Biochemist: The starting design is an 84-residue minibinder against an XRE family transcriptional regulator from Faecalibacillus intestinalis.

Target: MILTEEIENSLKNEADIIRKSGLERTYAYKIIRGEKGKNAKDKIYRLALAMNLTQKETNHLLSLNNAGDLYPHNARDLILLNGLLKKQTVEEVNIELYNHDLEPLKD

Binder: SEEEEEEEEEEEERRLLRQLAAMKKQLKEILKSGDKSEMKRELRRLLKQVKKVMASSGSSSEEVRQKFEFLKFLIQLALSVLSN

The two are predicted to dock like this:
Amino acid sequence: MILTEEIENSLKNEADIIRKSGLERTYAYKIIRGEKGKNAKDKIYRLALAMNLTQKETNHLLSLNNAGDLYPHNARDLILLNGLLKKQTVEEVNIELYNHDLEPLKD
Amino acid sequence: SEEEEEEEEEEEERRLLRQLAAMKKQLKEILKSGDKSEMKRELRRLLKQVKKVMASSGSSSEEVRQKFEFLKFLIQLALSVLSN
């Protein structure tokens, strides 16, 4: 059920997903193709927020790109996990990071 | 001739876009199934078909290539979610 809604929404809204992620289009497609890039964890997380992915789905994408993981290992990852759970926007997550004196999501 | 080559490329692009639309519809239909095993089998079949089209269409436009890349990405994500 949830998987079906996520995929159907993504099929309908490809351009909107790229826009919501805040990633430059060329970089977004590098990630979509599975190409390695700098700061891949933050960039994949931006896509995950834009697509309303769960923690499990996000960790799969991170693994496919050899980009680490997202578990409650530190304060920054807890804020990112909470962002997924609450379906926050990139802007909302960056506000939470700022309020905790942490670096914003790289783009 | 250059004119003949352009017409062939435009026809190939239209064919690829029709294939893309059909594959998107297939993905949606596969995901409506209630049987997890059947969905995984059909998604793997569709993934192979998408990869085959992508390999044989190396001269397609960047835009068309990106659309197939996004479709492939979504199929791989669906398989990941369905595989424990």
């Amino acid at each position: 059920m949830i998987l079906t809604e996520e995929i159907e929404n993504s099929l309908k809204n490809e351009a909107d997903i790229i826009r919501k992620s805040g990633l430059e289009r060329t970089y977004a497609y590098k990630i979509i193709r599975g190409e390695k890039g700098k700061n891949a964890k933050d960039k994949i997380y931006r896509l995950a927020l834009a697509m309303n992915l769960t923690q499990k789905e996000t960790n799969h994408l991170l693994s496919l790109n050899n980009a680490g993981d997202l578990y409650p290992h530190n304060a920054r990852d807890l804020i990112l996990l909470n962002g997924l759970l609450k379906k926050q926007t990139v802007e909302e997550v960056n506000i939470e990071l700022y309020n905790h004196d942490l670096e914003p999501l790289k783009d | 001739s250059e004119e003949e080559e352009e017409e062939e490329e435009e026809e190939e692009e239209r064919r690829l876009l029709r294939q893309l639309a059909a594959m998107k519809k297939q993905l949606k239909e596969i995901l409506k199934s209630g049987d997890k095993s059947e969905m995984k089998r059909e998604l793997r079949r569709l993934l192979k078909q998408v990869k085959k089209v992508m390999a044989s269409s190396g001269s397609s436009s960047e835009e068309v290539r990106q659309k197939f890349e996004f479709l492939k990405f979504l199929i791989q994500l669906a398989l990941s979610v369905l595989s424990n």

How does it sit?

Structural biologist: Structures and binding outcomes here are all computed, not measured. The binder's first helix lies against target Thr4, Ile7 and Leu11. Its third helix presents Phe70, Phe73, Leu74 and Leu77 to a largely hydrophobic surface, flanked by polar contacts with target Arg25, Arg33 and His60.

Biochemist: Is predicted binding tighter or looser after the binder mutations F70L, A78G and N84F?

Structural biologist: Much looser, with no reliable pose. Binder Phe70 rests on target Ser10, Glu14 and Ile32, which leucine may cover less well. Ala78 and Asn84 only graze the target, though glycine could weaken the helix.

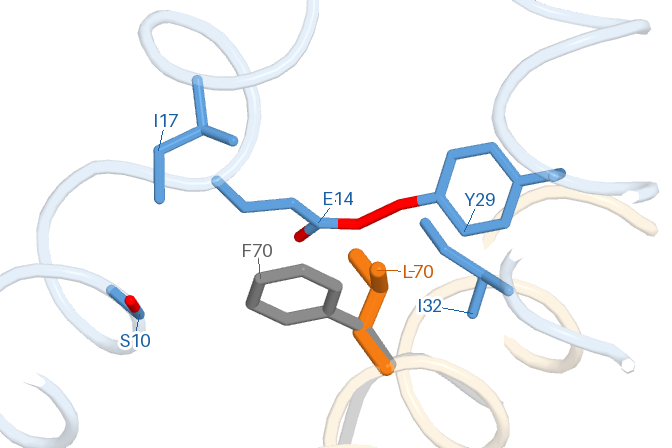
F70L on the earlier pose near target Ser10, Glu14 and Ile32, with the old side chain gray, the new orange and target residues blue. Throughout, dashed lines are the polar contacts of just the one model drawn; some don't hold up in repeat predictions, and the text doesn't count them.

Biochemist: Should the K48A, V81E mutant bind more or less avidly than the best design so far?

Structural biologist: Less avidly, by prediction, and the pose shifts. Binder position 48 has no consistent contact either way. Val81 packs against target Glu57; glutamate gains a backbone hydrogen bond to target Lys56 but probably repels Glu57.

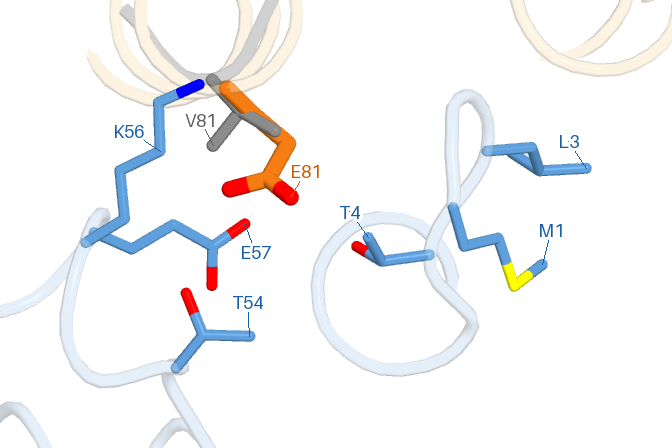
V81E near target Lys56 and Glu57.

Biochemist: Will the modelled target be held less tightly after F70H and S80I?

Structural biologist: Yes, far less, and the placement is uncertain. Histidine is smaller and more polar than binder Phe70, while isoleucine lacks the hydroxyl of Ser80, which hydrogen-bonds to target His60. Either could matter.

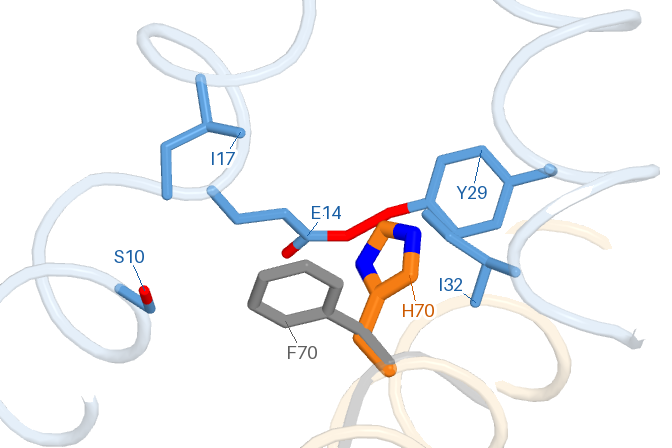
F70H on the earlier pose near target Ser10, Glu14 and Ile32.

Biochemist: Would you class E69F with F70N as affinity-enhancing, affinity-reducing or neutral?

Structural biologist: Strongly reducing in the prediction, without a dependable pose. Binder Glu69 can no longer form its salt bridge with target Arg33, and asparagine at 70 offers little hydrophobic surface to target Ile32.

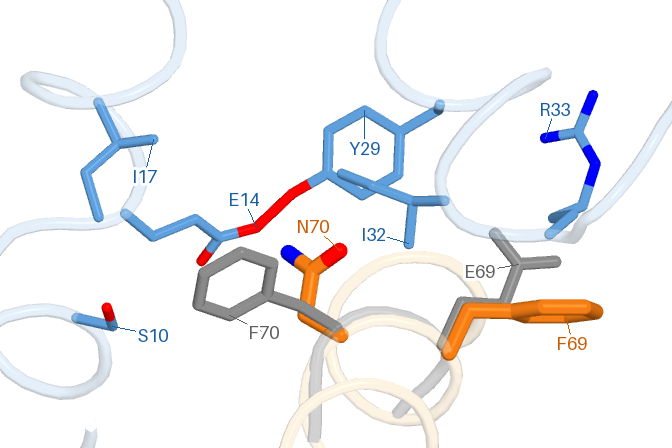
E69F and F70N on the earlier pose near target Ile32 and Arg33.

Biochemist: Are L31Q, Q66R and E69T expected to enhance or reduce affinity?

Structural biologist: Expected to reduce it, with the arrangement unresolved. Binder Leu31, which packs on target Thr4 and Ile7, turns polar. Gln66 hydrogen-bonds to target Arg25, so arginine there may be repelled, especially with the neighboring acid gone.

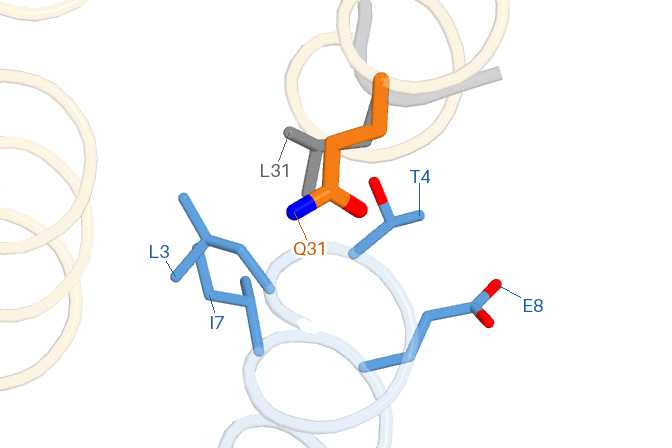
L31Q near target Thr4 and Ile7.

Biochemist: Tighter or looser with Q66L, E69N and L71M?

Structural biologist: Predicted looser, and no trustworthy pose emerges. Leucine's side chain cannot hydrogen-bond to target Arg25, and asparagine cannot form a salt bridge with target Arg33. Binder Leu71 only brushes target Leu11, so its role is unclear.

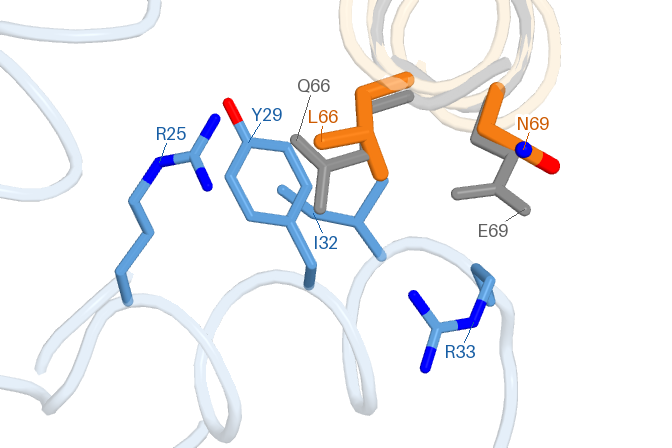
Q66L and E69N near target Arg25, Tyr29 and Arg33.

Biochemist: Does the Q66N, L74F, L82W mutant bind more or less avidly?

Structural biologist: Much less avidly in the model, which cannot place it confidently. Binder Leu74 nestles against target Ile7, Ser10 and Leu11, where a ring may be too bulky. The amide at 66 also shortens, while Leu82 has no regular contact to lose.

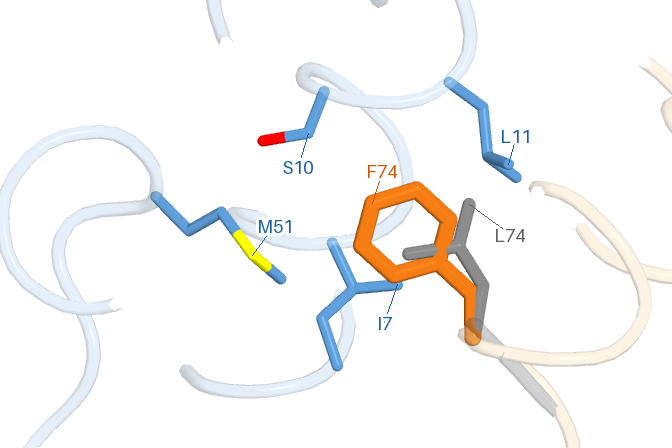
L74F near target Ile7, Ser10 and Leu11.

Biochemist: Will the grip be weaker after L31E and L74M?

Structural biologist: Yes, predicted to be far weaker, with no settled pose. Both binder leucines touch target Ile7. Glutamate brings charge to that nonpolar patch, and flexible methionine may fit less snugly.

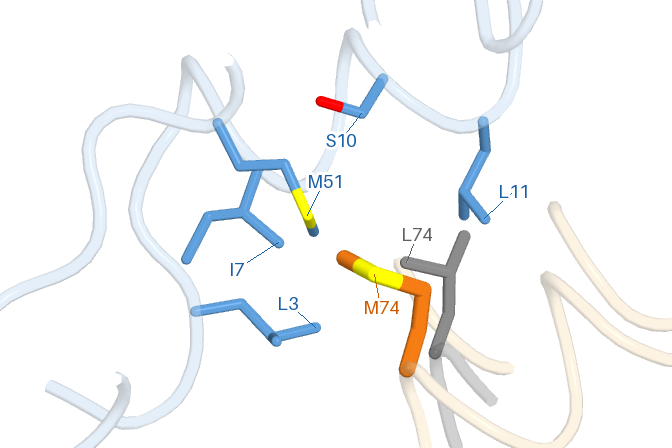
L74M near target Ile7, Ser10 and Leu11.

Biochemist: How would you classify Q66L, L74F and A78Y?

Structural biologist: As sharply affinity-reducing, by computation, and the pose is doubtful. Besides losing the amide at 66, the binder gains rings at 74 and 78, which may crowd target Ile7 and Leu3.

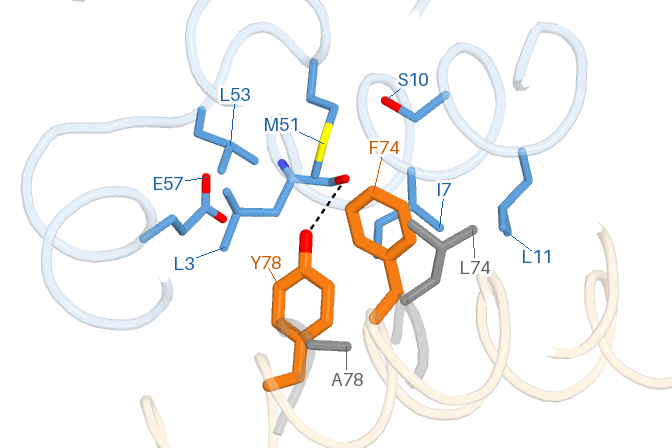
L74F and A78Y near target Leu3, Ile7 and Leu11.

Biochemist: Are Q66N and E69A expected to enhance or reduce affinity?

Structural biologist: Expected to enhance it greatly, so both carry forward. Binder Asn66 keeps the packing on target Tyr29 but hydrogen-bonds to Arg33 instead of Arg25. Ala69 gives up the salt bridge yet still touches Arg33. Perhaps the small side chain lets that arginine reach Asn66, though neither mutation can be credited alone.

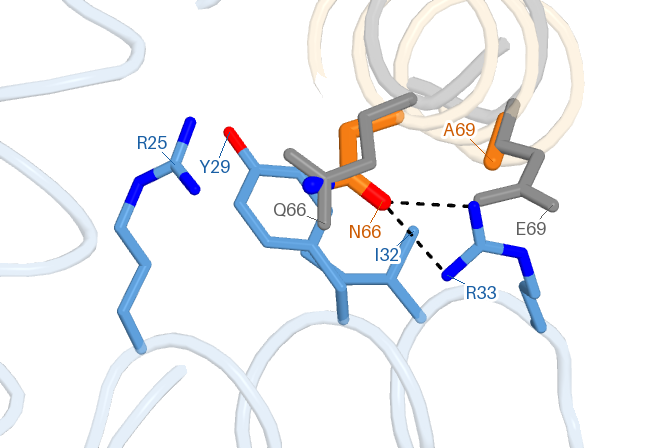
Q66N and E69A near target Arg25, Tyr29 and Arg33.

Biochemist: Against this new best design, tighter or looser after E8G and F70H?

Structural biologist: Predicted much looser, with no convincing pose. Binder Glu8 makes no lasting contact, although glycine may loosen its helix. The likelier cause is again losing the Phe70 ring against target Ile32.

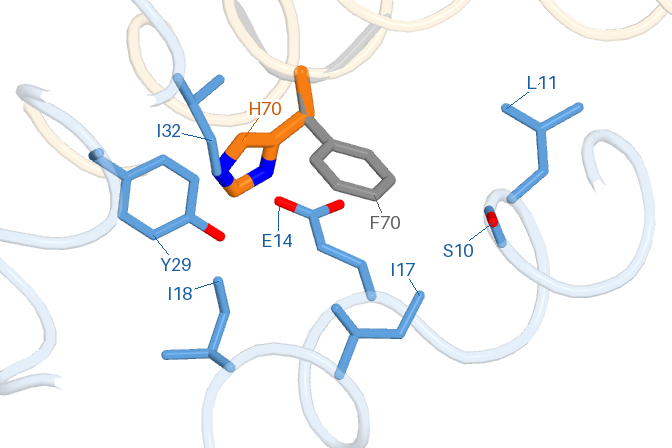
F70H on the earlier pose near target Ser10, Glu14 and Ile32.

Biochemist: More or less avid with N66Q and F73Y?

Structural biologist: Far less avid by prediction, and the docking is unreliable. Binder Phe73 sits among target Ile32, Met51 and Leu61, where a hydroxyl may find no partner. Lengthening Asn66 could also disturb its bond to target Arg33.

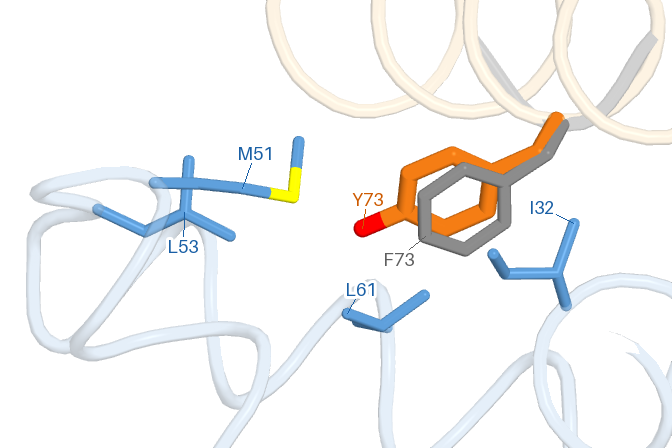
F73Y on the earlier pose near target Ile32, Met51 and Leu61.

Biochemist: Will the target be bound less tightly after K28V, K72R and V81E?

Structural biologist: Yes, much less in the model. Binder position 28 trades target Leu11 for Glu8, and Arg72 just reaches target Arg33. Glu81 loses valine's contact with target His60 and again sets an acid beside Glu57, a plausible penalty. Binder Leu77 also slips off target Leu53.

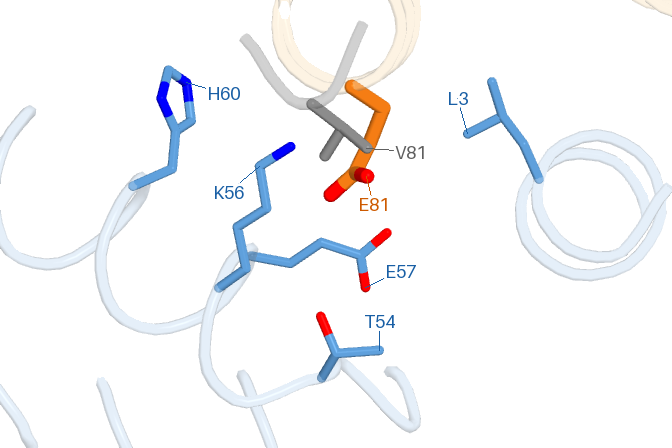
V81E near target Leu3, Glu57 and His60.

Biochemist: And how would you class L17E, K28V and K72R?

Structural biologist: As predicted to enhance affinity, and all three are kept. Binder Val28 packs on target Glu8, Arg72 skims target Arg33, and Glu17 makes no steady contact. Binder Lys32 gains packing on target Thr4 and a salt bridge with Glu8, and Ser80 adds a backbone hydrogen bond to His60, though Leu27 leaves target Leu11. The previous mutant shares K28V and K72R, which suggests V81E is its liability.

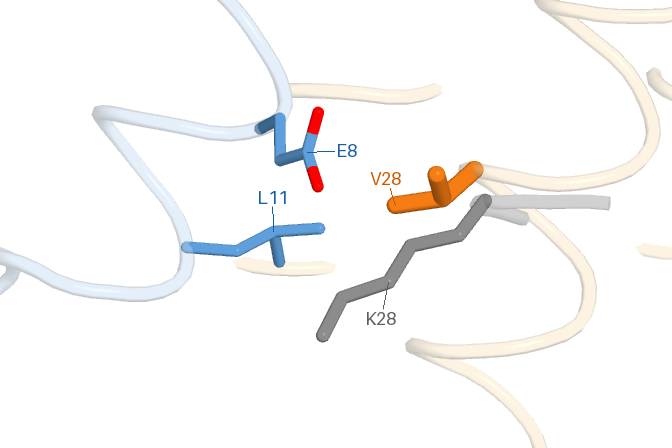
K28V near target Glu8 and Leu11.

Biochemist: Are E63M and S80T expected to enhance or reduce affinity?

Structural biologist: Expected to reduce it. Binder position 63 only grazes target Arg25 either way. Thr80 retains a hydrogen bond to target His60 but loses the backbone one and the packing on Leu64. Despite new contacts elsewhere, binder Leu77 leaves target Leu53 and Leu61, so the added methyl may displace this end of the helix.

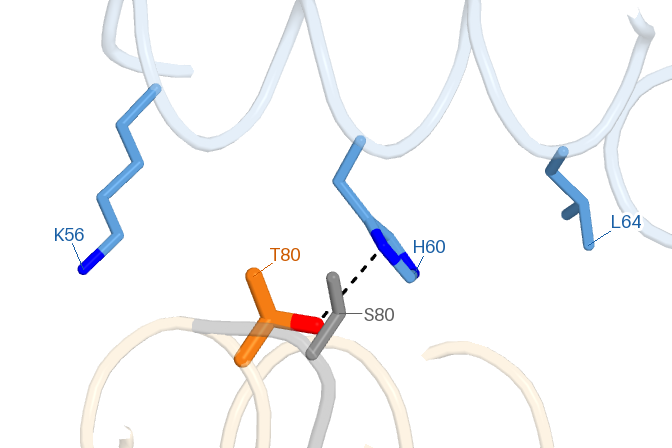
S80T near target His60 and Leu64.

Biochemist: Tighter or looser after L31A, E63D and F73L?

Structural biologist: Much looser in the prediction, with no secure placement. Binder position 63 is peripheral, but shrinking Leu31 and Phe73 probably leaves gaps at target Ile7 and among Ile32, Met51 and Leu61.

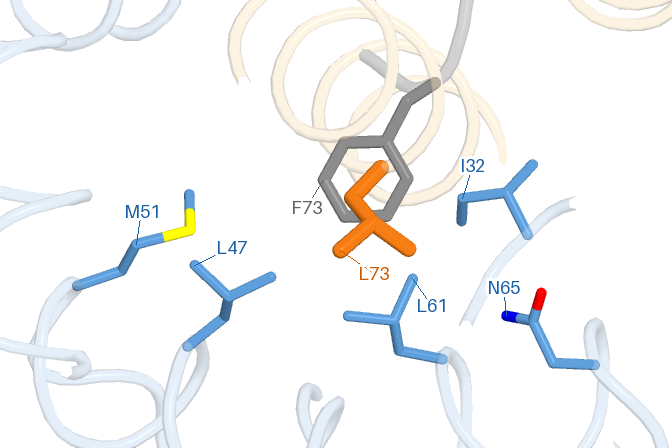
F73L near target Ile32, Met51 and Leu61.

Biochemist: Should N66A, F73Y and V81I bind more or less avidly?

Structural biologist: Far less avidly, as modelled, and the pose is uncertain. Alanine lacks the amide that bonds to target Arg33, tyrosine again brings a hydroxyl to nonpolar surroundings, and isoleucine adds bulk by target Leu3, Glu57 and His60. Their effects cannot be separated.

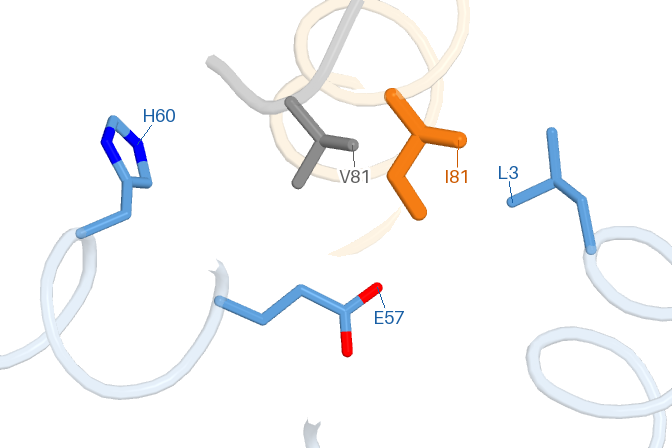
V81I near target Leu3, Glu57 and His60.

Biochemist: Which design is best overall?

Structural biologist: The one carrying L17E, K28V, Q66N, E69A and K72R. Its predicted binding is far better than at the start, and its interface is confidently modelled.

Final binder: SEEEEEEEEEEEERRLERQLAAMKKQLVEILKSGDKSEMKRELRRLLKQVKKVMASSGSSSEEVRNKFAFLRFLIQLALSVLSN

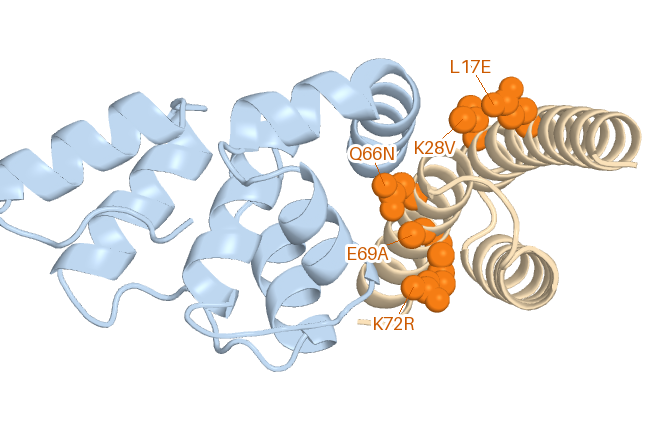
The final complex, with the target pale blue, the binder pale orange and the changed side chains as orange spheres.

Biochemist: What does this target want from a binder?

Structural biologist: The predictions favor a closely fitted hydrophobic core: binder Phe70 and Phe73 around target Ile32, Leu31 and Leu74 on target Ile7, and Leu77 against target Leu53 and Leu61. At the edges, they favor Asn66 with a small Ala69 by target Arg33, Val28 and Lys32 by target Glu8, and compact Ser80 and Val81 by target His60.

They disfavor an acid facing target Glu57, branching at binder position 80, and smaller, bulkier or more polar replacements in the core. Because every mutant combines changes, these preferences remain inferences.